# Substitutions in a nanobody against a YlbF family regulator

The target is a YlbF family regulator from a Lachnospiraceae bacterium: MEQTLDRAVEVLIEQLLLTTEYTTYLKMKEKIEDDEECLNKIRRFRQLSDELQNLTDEQRIREAARIEAECDALCDDPRVLDFMQSEIDFVRLYQGIIGRIITEIDIED

The starting nanobody, numbered sequentially along its chain, is: DVQLVESGGGLVQPGGSLRLSCAASGRTFVFRSFGWFRQAPGKEREFVVAINIYGGTKDAVSLEGRFTISRDNAKNTVYLQINSLRPEDTAVYYCASIIPLSGVLNTRPSDYTYWGQGTLVTVSS

The two are predicted to dock like this:
């Protein structure tokens, strides 16, 4: 029984690795893996997103527009945009699979 | 800067349905979470429903699943489908956006950075 479930997971992983979303993500990741300028911009984007989530209500009034403007400027770099979009597209795919599992097995809460 | 423009509001009968649209400008649509809020006269803005960058959603429990958010990344547009309309749904409906780090679904108006001008939905009794 455990072996049967393990095999089903292995097949799912094999199919995920064959998707266009995953292969596109790998290609974009490979394009930037030695590009320190691009990698620094991606790290900065993620840092700024984290800051936005941790702002107090008073700080948000004063700071959020400036922080989001910097995020927008980072995405003017097509290397950053292309990589992050490919990552999001792949995560969306497997999040959809998880959502189907939850819905069809009727796991409430 | 991001501009959000709502459309699709109008006068509808109780029990009817309506689809609102929120057109977003800029290159960061795919990296944004969106929320729909509404404000009835004399009341505070209230959370209706949100969608994250991965397509996950959260709705206000009190609305009993009558409100569905969706997004079309190719058209830079977010939608609100409103079903089984009731007179108490009469309000100005606002689209809002934020760039989150993760799949967090924000429910407070103060969490959102950019707001549209709103579109009025009137449900006649």
């Amino acid at each position: 029984m455990e072996q049967t479930l393990d095999r089903a997971v292995e097949v799912l992983i094999e199919q995920l690795l064959l998707t266009t979303e995953y292969t596109t993500y790998l290609k974009m990741k490979e394009k930037i893996e030695d590009d320190e300028e691009c990698l620094n911009k991606i790290r900065r984007f993620r840092q700024l997103s984290d800051e936005l989530q941790n702002l107090t209500d008073e700080q948000r009034i004063r700071e959020a527009a400036r922080i989001e403007a910097e995020c927008d400027a980072l995405c003017d770099d097509p290397r950053v945009l292309d990589f992050m979009q490919s990552e999001i597209d792949f995560v969306r795919l497997y999040q959809g699979i998880i959502g189907r599992i939850i819905t069809e097995i009727d796991i409430e809460d | 800067d991001v501009q959000l423009v709502e459309s699709g509001g109008g006068l509808v009968q109780p029990g009817g349905s309506l689809r609102l649209s929120c057109a977003a400008s800029g290159r960061t649509f795919v990296f944004r979470s969106f929320g729909w809020f509404r404000q009835a006269p004399g009341k505070e803005r209230e959370f209706v429903v949100a969608i994250n960058i991965y397509g996950g959603t959260k709705d206000a429990v009190s609305l009993e699943g009558r409100f569905t958010i969706s997004r079309d990344n190719a058209k830079n547009t977010v939608y609100l489908q409103i079903n089984s309309l009731r007179p108490e749904d009469t309000a100005v409906y606002y689209c809002a956006s934020i760039i989150p780090l993760s799949g967090v679904l924000n429910t407070r108006p103060s969490d959102y950075t950019y707001w549209g001008q709103g579109t009025l939905v009137t449900v006649s009794s």

All structures and outcomes here are computed predictions, not experimental measurements.

1. What does V30K do in the binder's CDR1? This candidate ranks better than the start and is carried forward. Valine packs against target Q85; lysine keeps that contact and adds a salt bridge to target D89, the likely source of the gain. Target I88 also changes partners, from binder I53 and Y54 to binder L101.

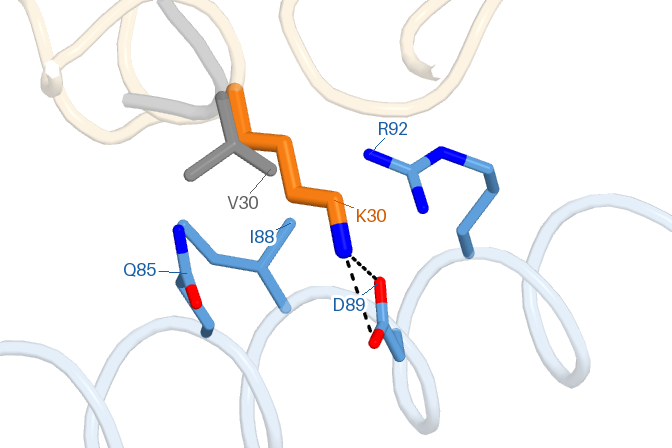
V30K beside target Q85, I88, D89 and R92, with the old side chain gray, the new one orange and target residues blue. Only one of the repeated predictions is pictured each time, with dashes for its possible hydrogen bonds; the text counts only contacts that most of the models share.

2. How does G55D in CDR2 compare with the best design so far? It ranks about the same and is not kept. Glycine has no lasting contact, whereas aspartate forms a salt bridge with target R92. Binder P100, however, loses its backbone hydrogen bond to target Q53, which may offset the new pairing.

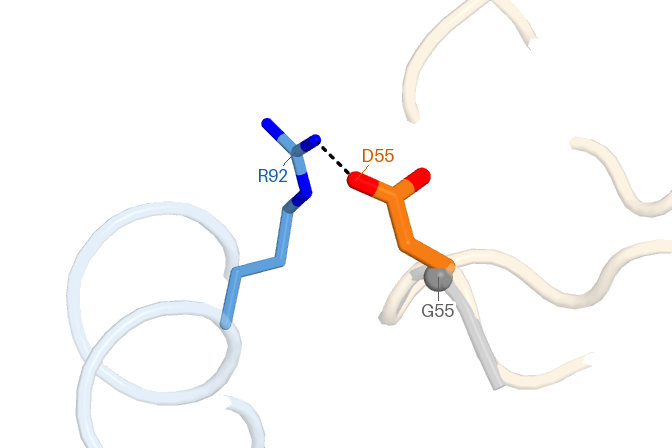
G55D beside target R92.

3. What follows from L101W in CDR3? The result is a predicted loss. Tryptophan keeps leucine's contacts with target F45, S49, M84 and I88 and adds R46, but backbone hydrogen bonds disappear from binder I53 to target R92 and from binder P100 to target Q53. The larger ring may nudge the loops out of position.

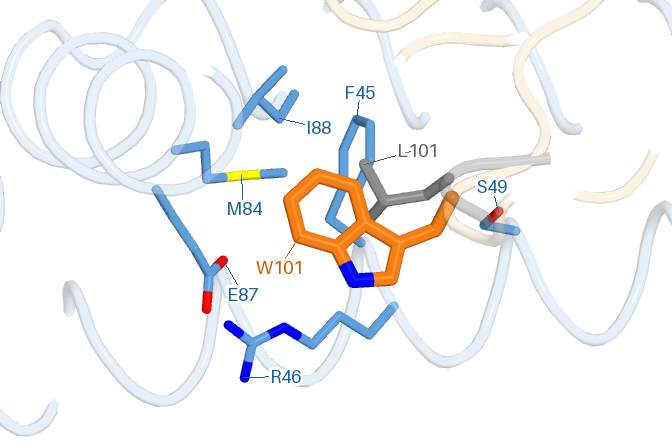
L101W among target F45, R46, S49, M84 and I88.

4. How does F31N in CDR1 fare? It ranks far worse. Phenylalanine lies against target F45, C75, L81, M84, Q85 and I88, a largely hydrophobic patch. With the small, polar asparagine, no reliable complex is predicted, suggesting that the ring anchors the interface.

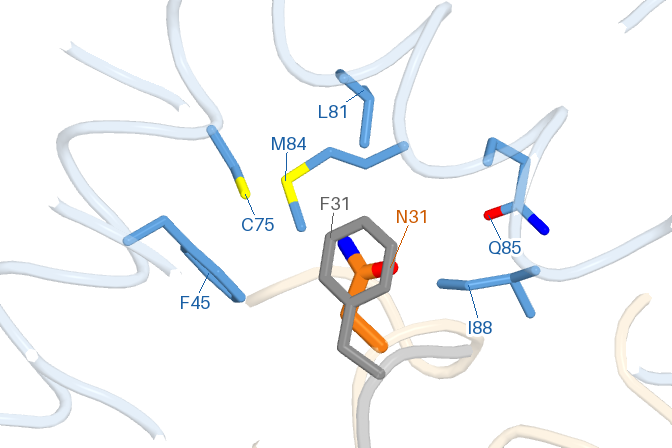
F31N among target F45, C75, L81, M84 and I88.

5. What is the effect of T28I in CDR1? This candidate is predicted to bind worse. Isoleucine packs against target D72 and C75 as threonine does, but lacks the hydroxyl for a hydrogen bond to D72. Binder R32 also loses its salt bridge to that aspartate, and new contacts from binder R27 apparently do not compensate.

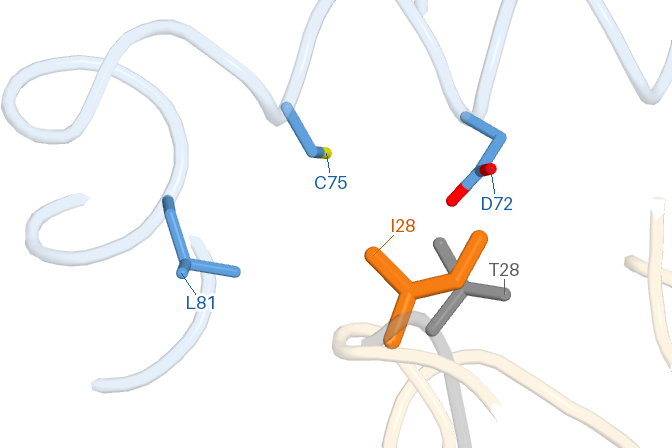
T28I beside target D72, C75 and L81.

6. What happens with S33D in CDR1? A large predicted loss follows, and the complex cannot be modelled with confidence. Serine makes no steady contact with the target, so lost contacts do not explain this. A charge here might disturb the loop that carries binder F31 and R32.

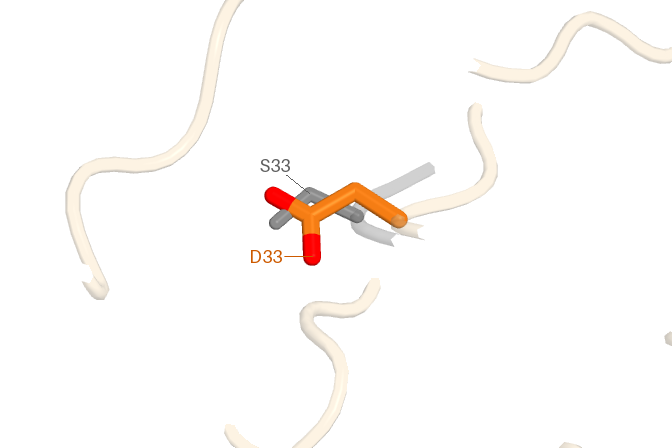
S33D, with no target residue near enough to be drawn.

7. Where does T28W in CDR1 rank? It ranks far worse, with no dependable placement on the target. Like isoleucine, tryptophan cannot supply threonine's hydroxyl to target D72, and its bulk probably also crowds the space beside target C75.

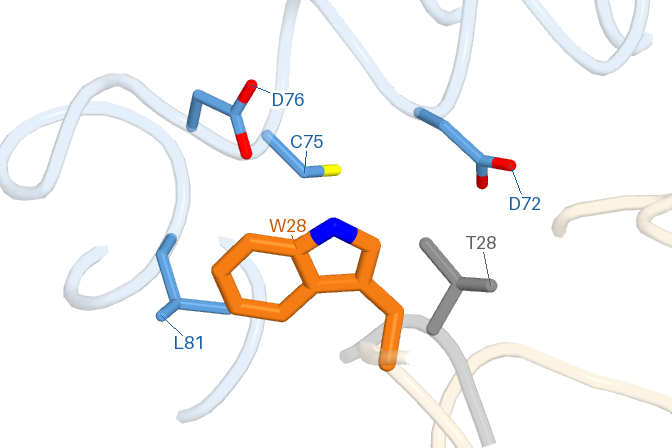
T28W beside target D72, C75, D76 and L81.

8. What does Y54T do in CDR2? The candidate ranks worse. Tyrosine packs against target V91, R92 and Q95, while the shorter threonine no longer reaches V91. Binder L101 also loses target F45 and I88, and the binder's framework R71 comes near the like-charged target R92. The ring may help seat the whole nanobody.

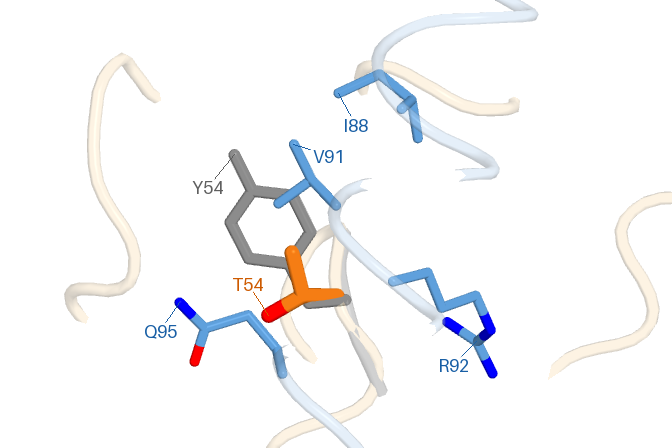
Y54T beside target I88, V91, R92 and Q95.

9. How does I98H in CDR3 compare? It is a predicted gain and joins V30K in the best design so far. Isoleucine only grazes target R60 and E68, and histidine only grazes E68, so direct contacts explain little. The benefit may come through neighboring binder I99, which now packs against target L52 and C71, although binder I53 and P100 lose backbone hydrogen bonds to the target.

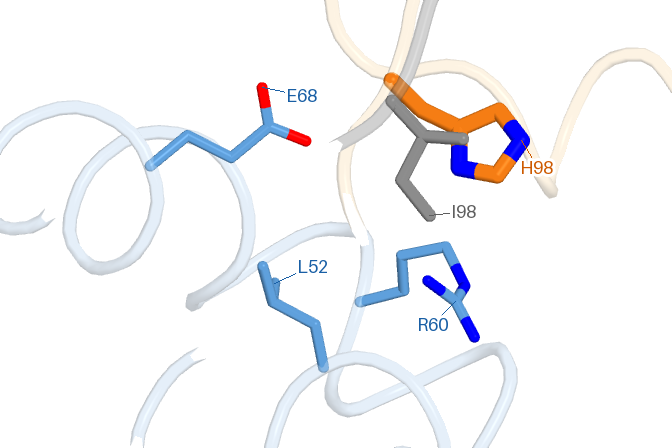
I98H near target L52, R60 and E68.

10. What comes of P100T in CDR3? This candidate ranks far better and is carried forward with V30K/I98H. Proline packs against target Q53, whereas threonine merely brushes target S49 and Q53, and binder L101 gains packing on S49. These small changes do not account for so large an effect. Removing proline's backbone constraint may let the loop settle more favorably.

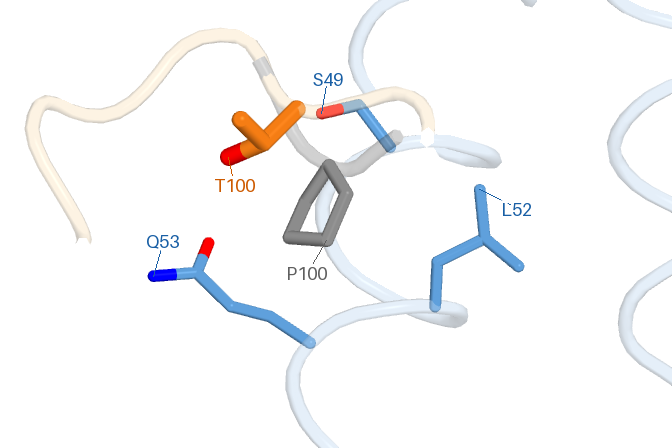
P100T beside target S49, L52 and Q53.

11. What is the effect of Y54W in CDR2? The ranking hardly moves, so tyrosine stays. Tryptophan covers the same target residues, V91, R92 and Q95. The site seems to accept a larger ring without rewarding it.

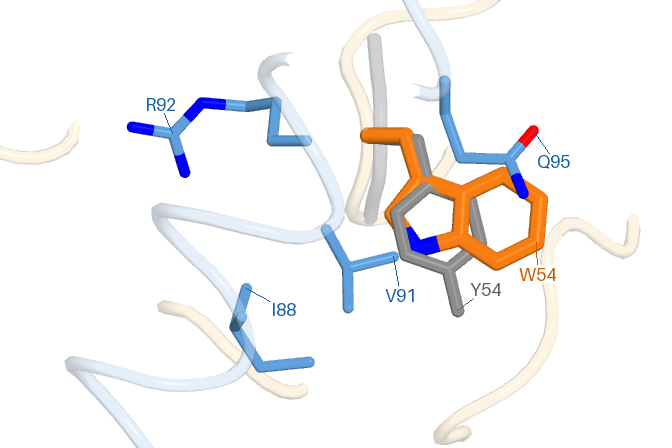
Y54W beside target I88, V91, R92 and Q95.

12. How does R108E in CDR3 fare? It ranks level with the best design so far and is set aside. Arginine forms a salt bridge with target D57 but also sits near the positive target R60. Glutamate holds no steady contact, so giving up both attraction and repulsion may roughly cancel out.

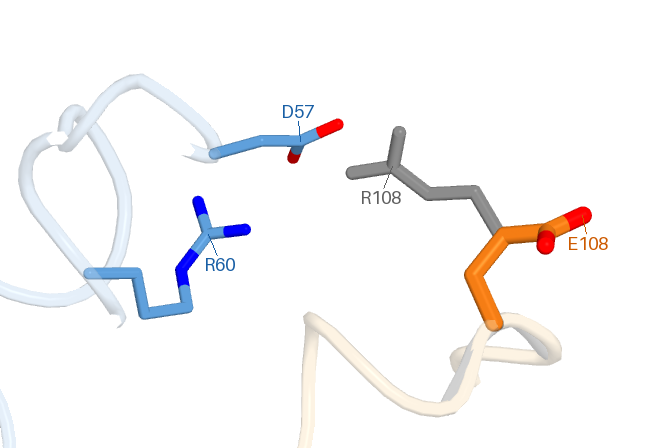
R108E near target D57 and R60.

13. What does S110N do in CDR3? Predicted binding is essentially unchanged, and serine stays. Both small polar side chains make only glancing contact with target D57 and R60. Elsewhere, binder R27 loses its salt bridge to target D76 at no evident cost.

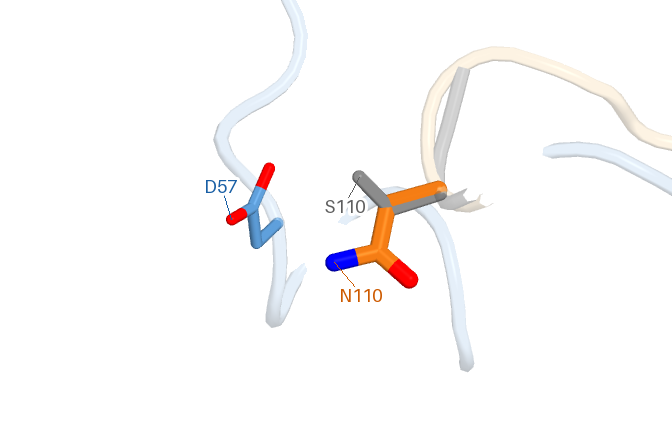
S110N near target D57.

14. Where does Y54F in CDR2 rank? It comes out about even and is not adopted. Phenylalanine preserves the packing against target V91, R92 and Q95, so tyrosine's hydroxyl appears dispensable. Taken with the threonine and tryptophan results, this points to the aromatic ring as the useful feature.

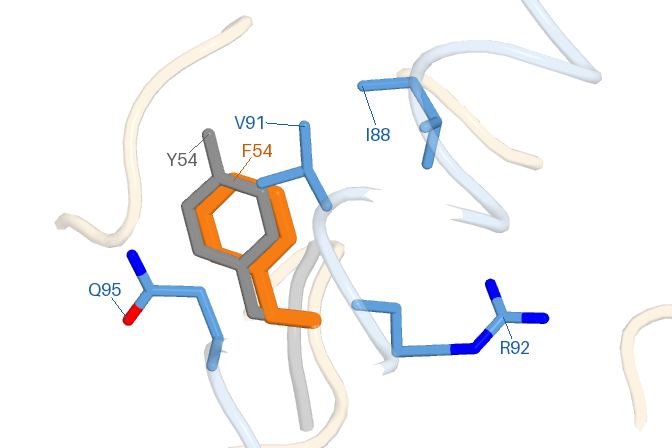
Y54F beside target I88, V91, R92 and Q95.

15. What follows from I53E in CDR2? There is no clear predicted gain or loss, so isoleucine remains. Isoleucine makes little contact with target I88 and R92; glutamate packs against I88 and has a backbone hydrogen bond to R92, though no salt bridge. Binder L101 loses its backbone hydrogen bond to target S49, perhaps balancing the exchange.

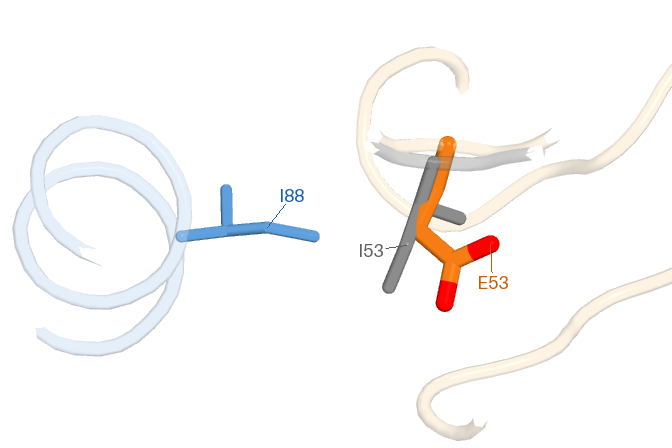
I53E beside target I88.

16. How does S102D in CDR3 compare? It ranks about the same and is not retained. Serine and aspartate each form a hydrogen bond with target Q53. That partner is neutral, which may be why the added charge brings nothing.

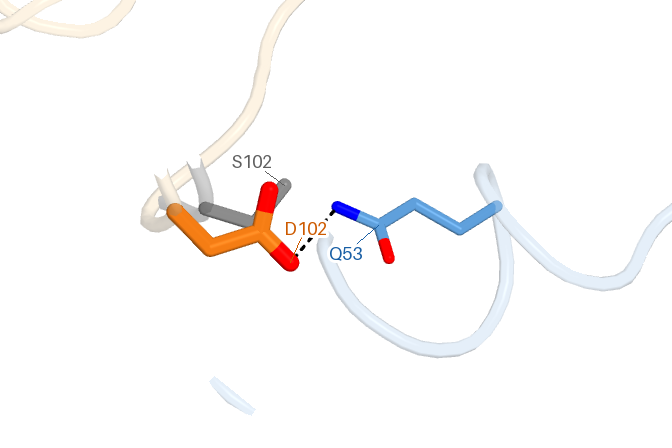
S102D beside target Q53.

The best design overall, V30K/I98H/P100T, ranks far better than the start and has a confidently predicted interface: DVQLVESGGGLVQPGGSLRLSCAASGRTFKFRSFGWFRQAPGKEREFVVAINIYGGTKDAVSLEGRFTISRDNAKNTVYLQINSLRPEDTAVYYCASHITLSGVLNTRPSDYTYWGQGTLVTVSS

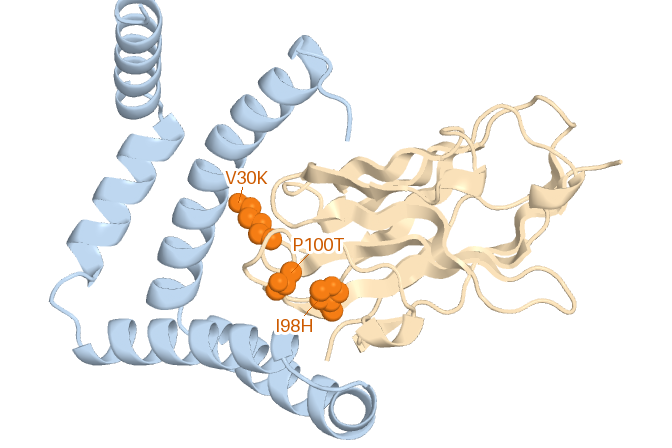
The final complex, with the target pale blue, the binder pale orange and the side chains that differ from the start shown as orange spheres.

Against this target, the predictions favor hydrophobic contacts bordered by matched polar groups. Binder F31 covers the target patch around F45, C75, L81, M84 and I88, with binder I99 and L101 packing alongside. Binder position 54 does best with an aromatic ring against target V91, R92 and Q95. The target's acidic residues suit a small hydrogen-bonding threonine at binder position 28, facing D72, and a lysine at 30, facing D89. Binder R32 pairs with target E68 and D72, though it was never varied. In CDR3, histidine at 98 and especially threonine at 100 are favored, probably for their effects on the loop.

The predictions argue against asparagine at binder position 31, isoleucine or tryptophan at 28, aspartate at 33, threonine at 54 and tryptophan at 101. Acidic side chains at binder positions 53, 55, 102 and 108 bring no predicted benefit, even where a new salt bridge forms.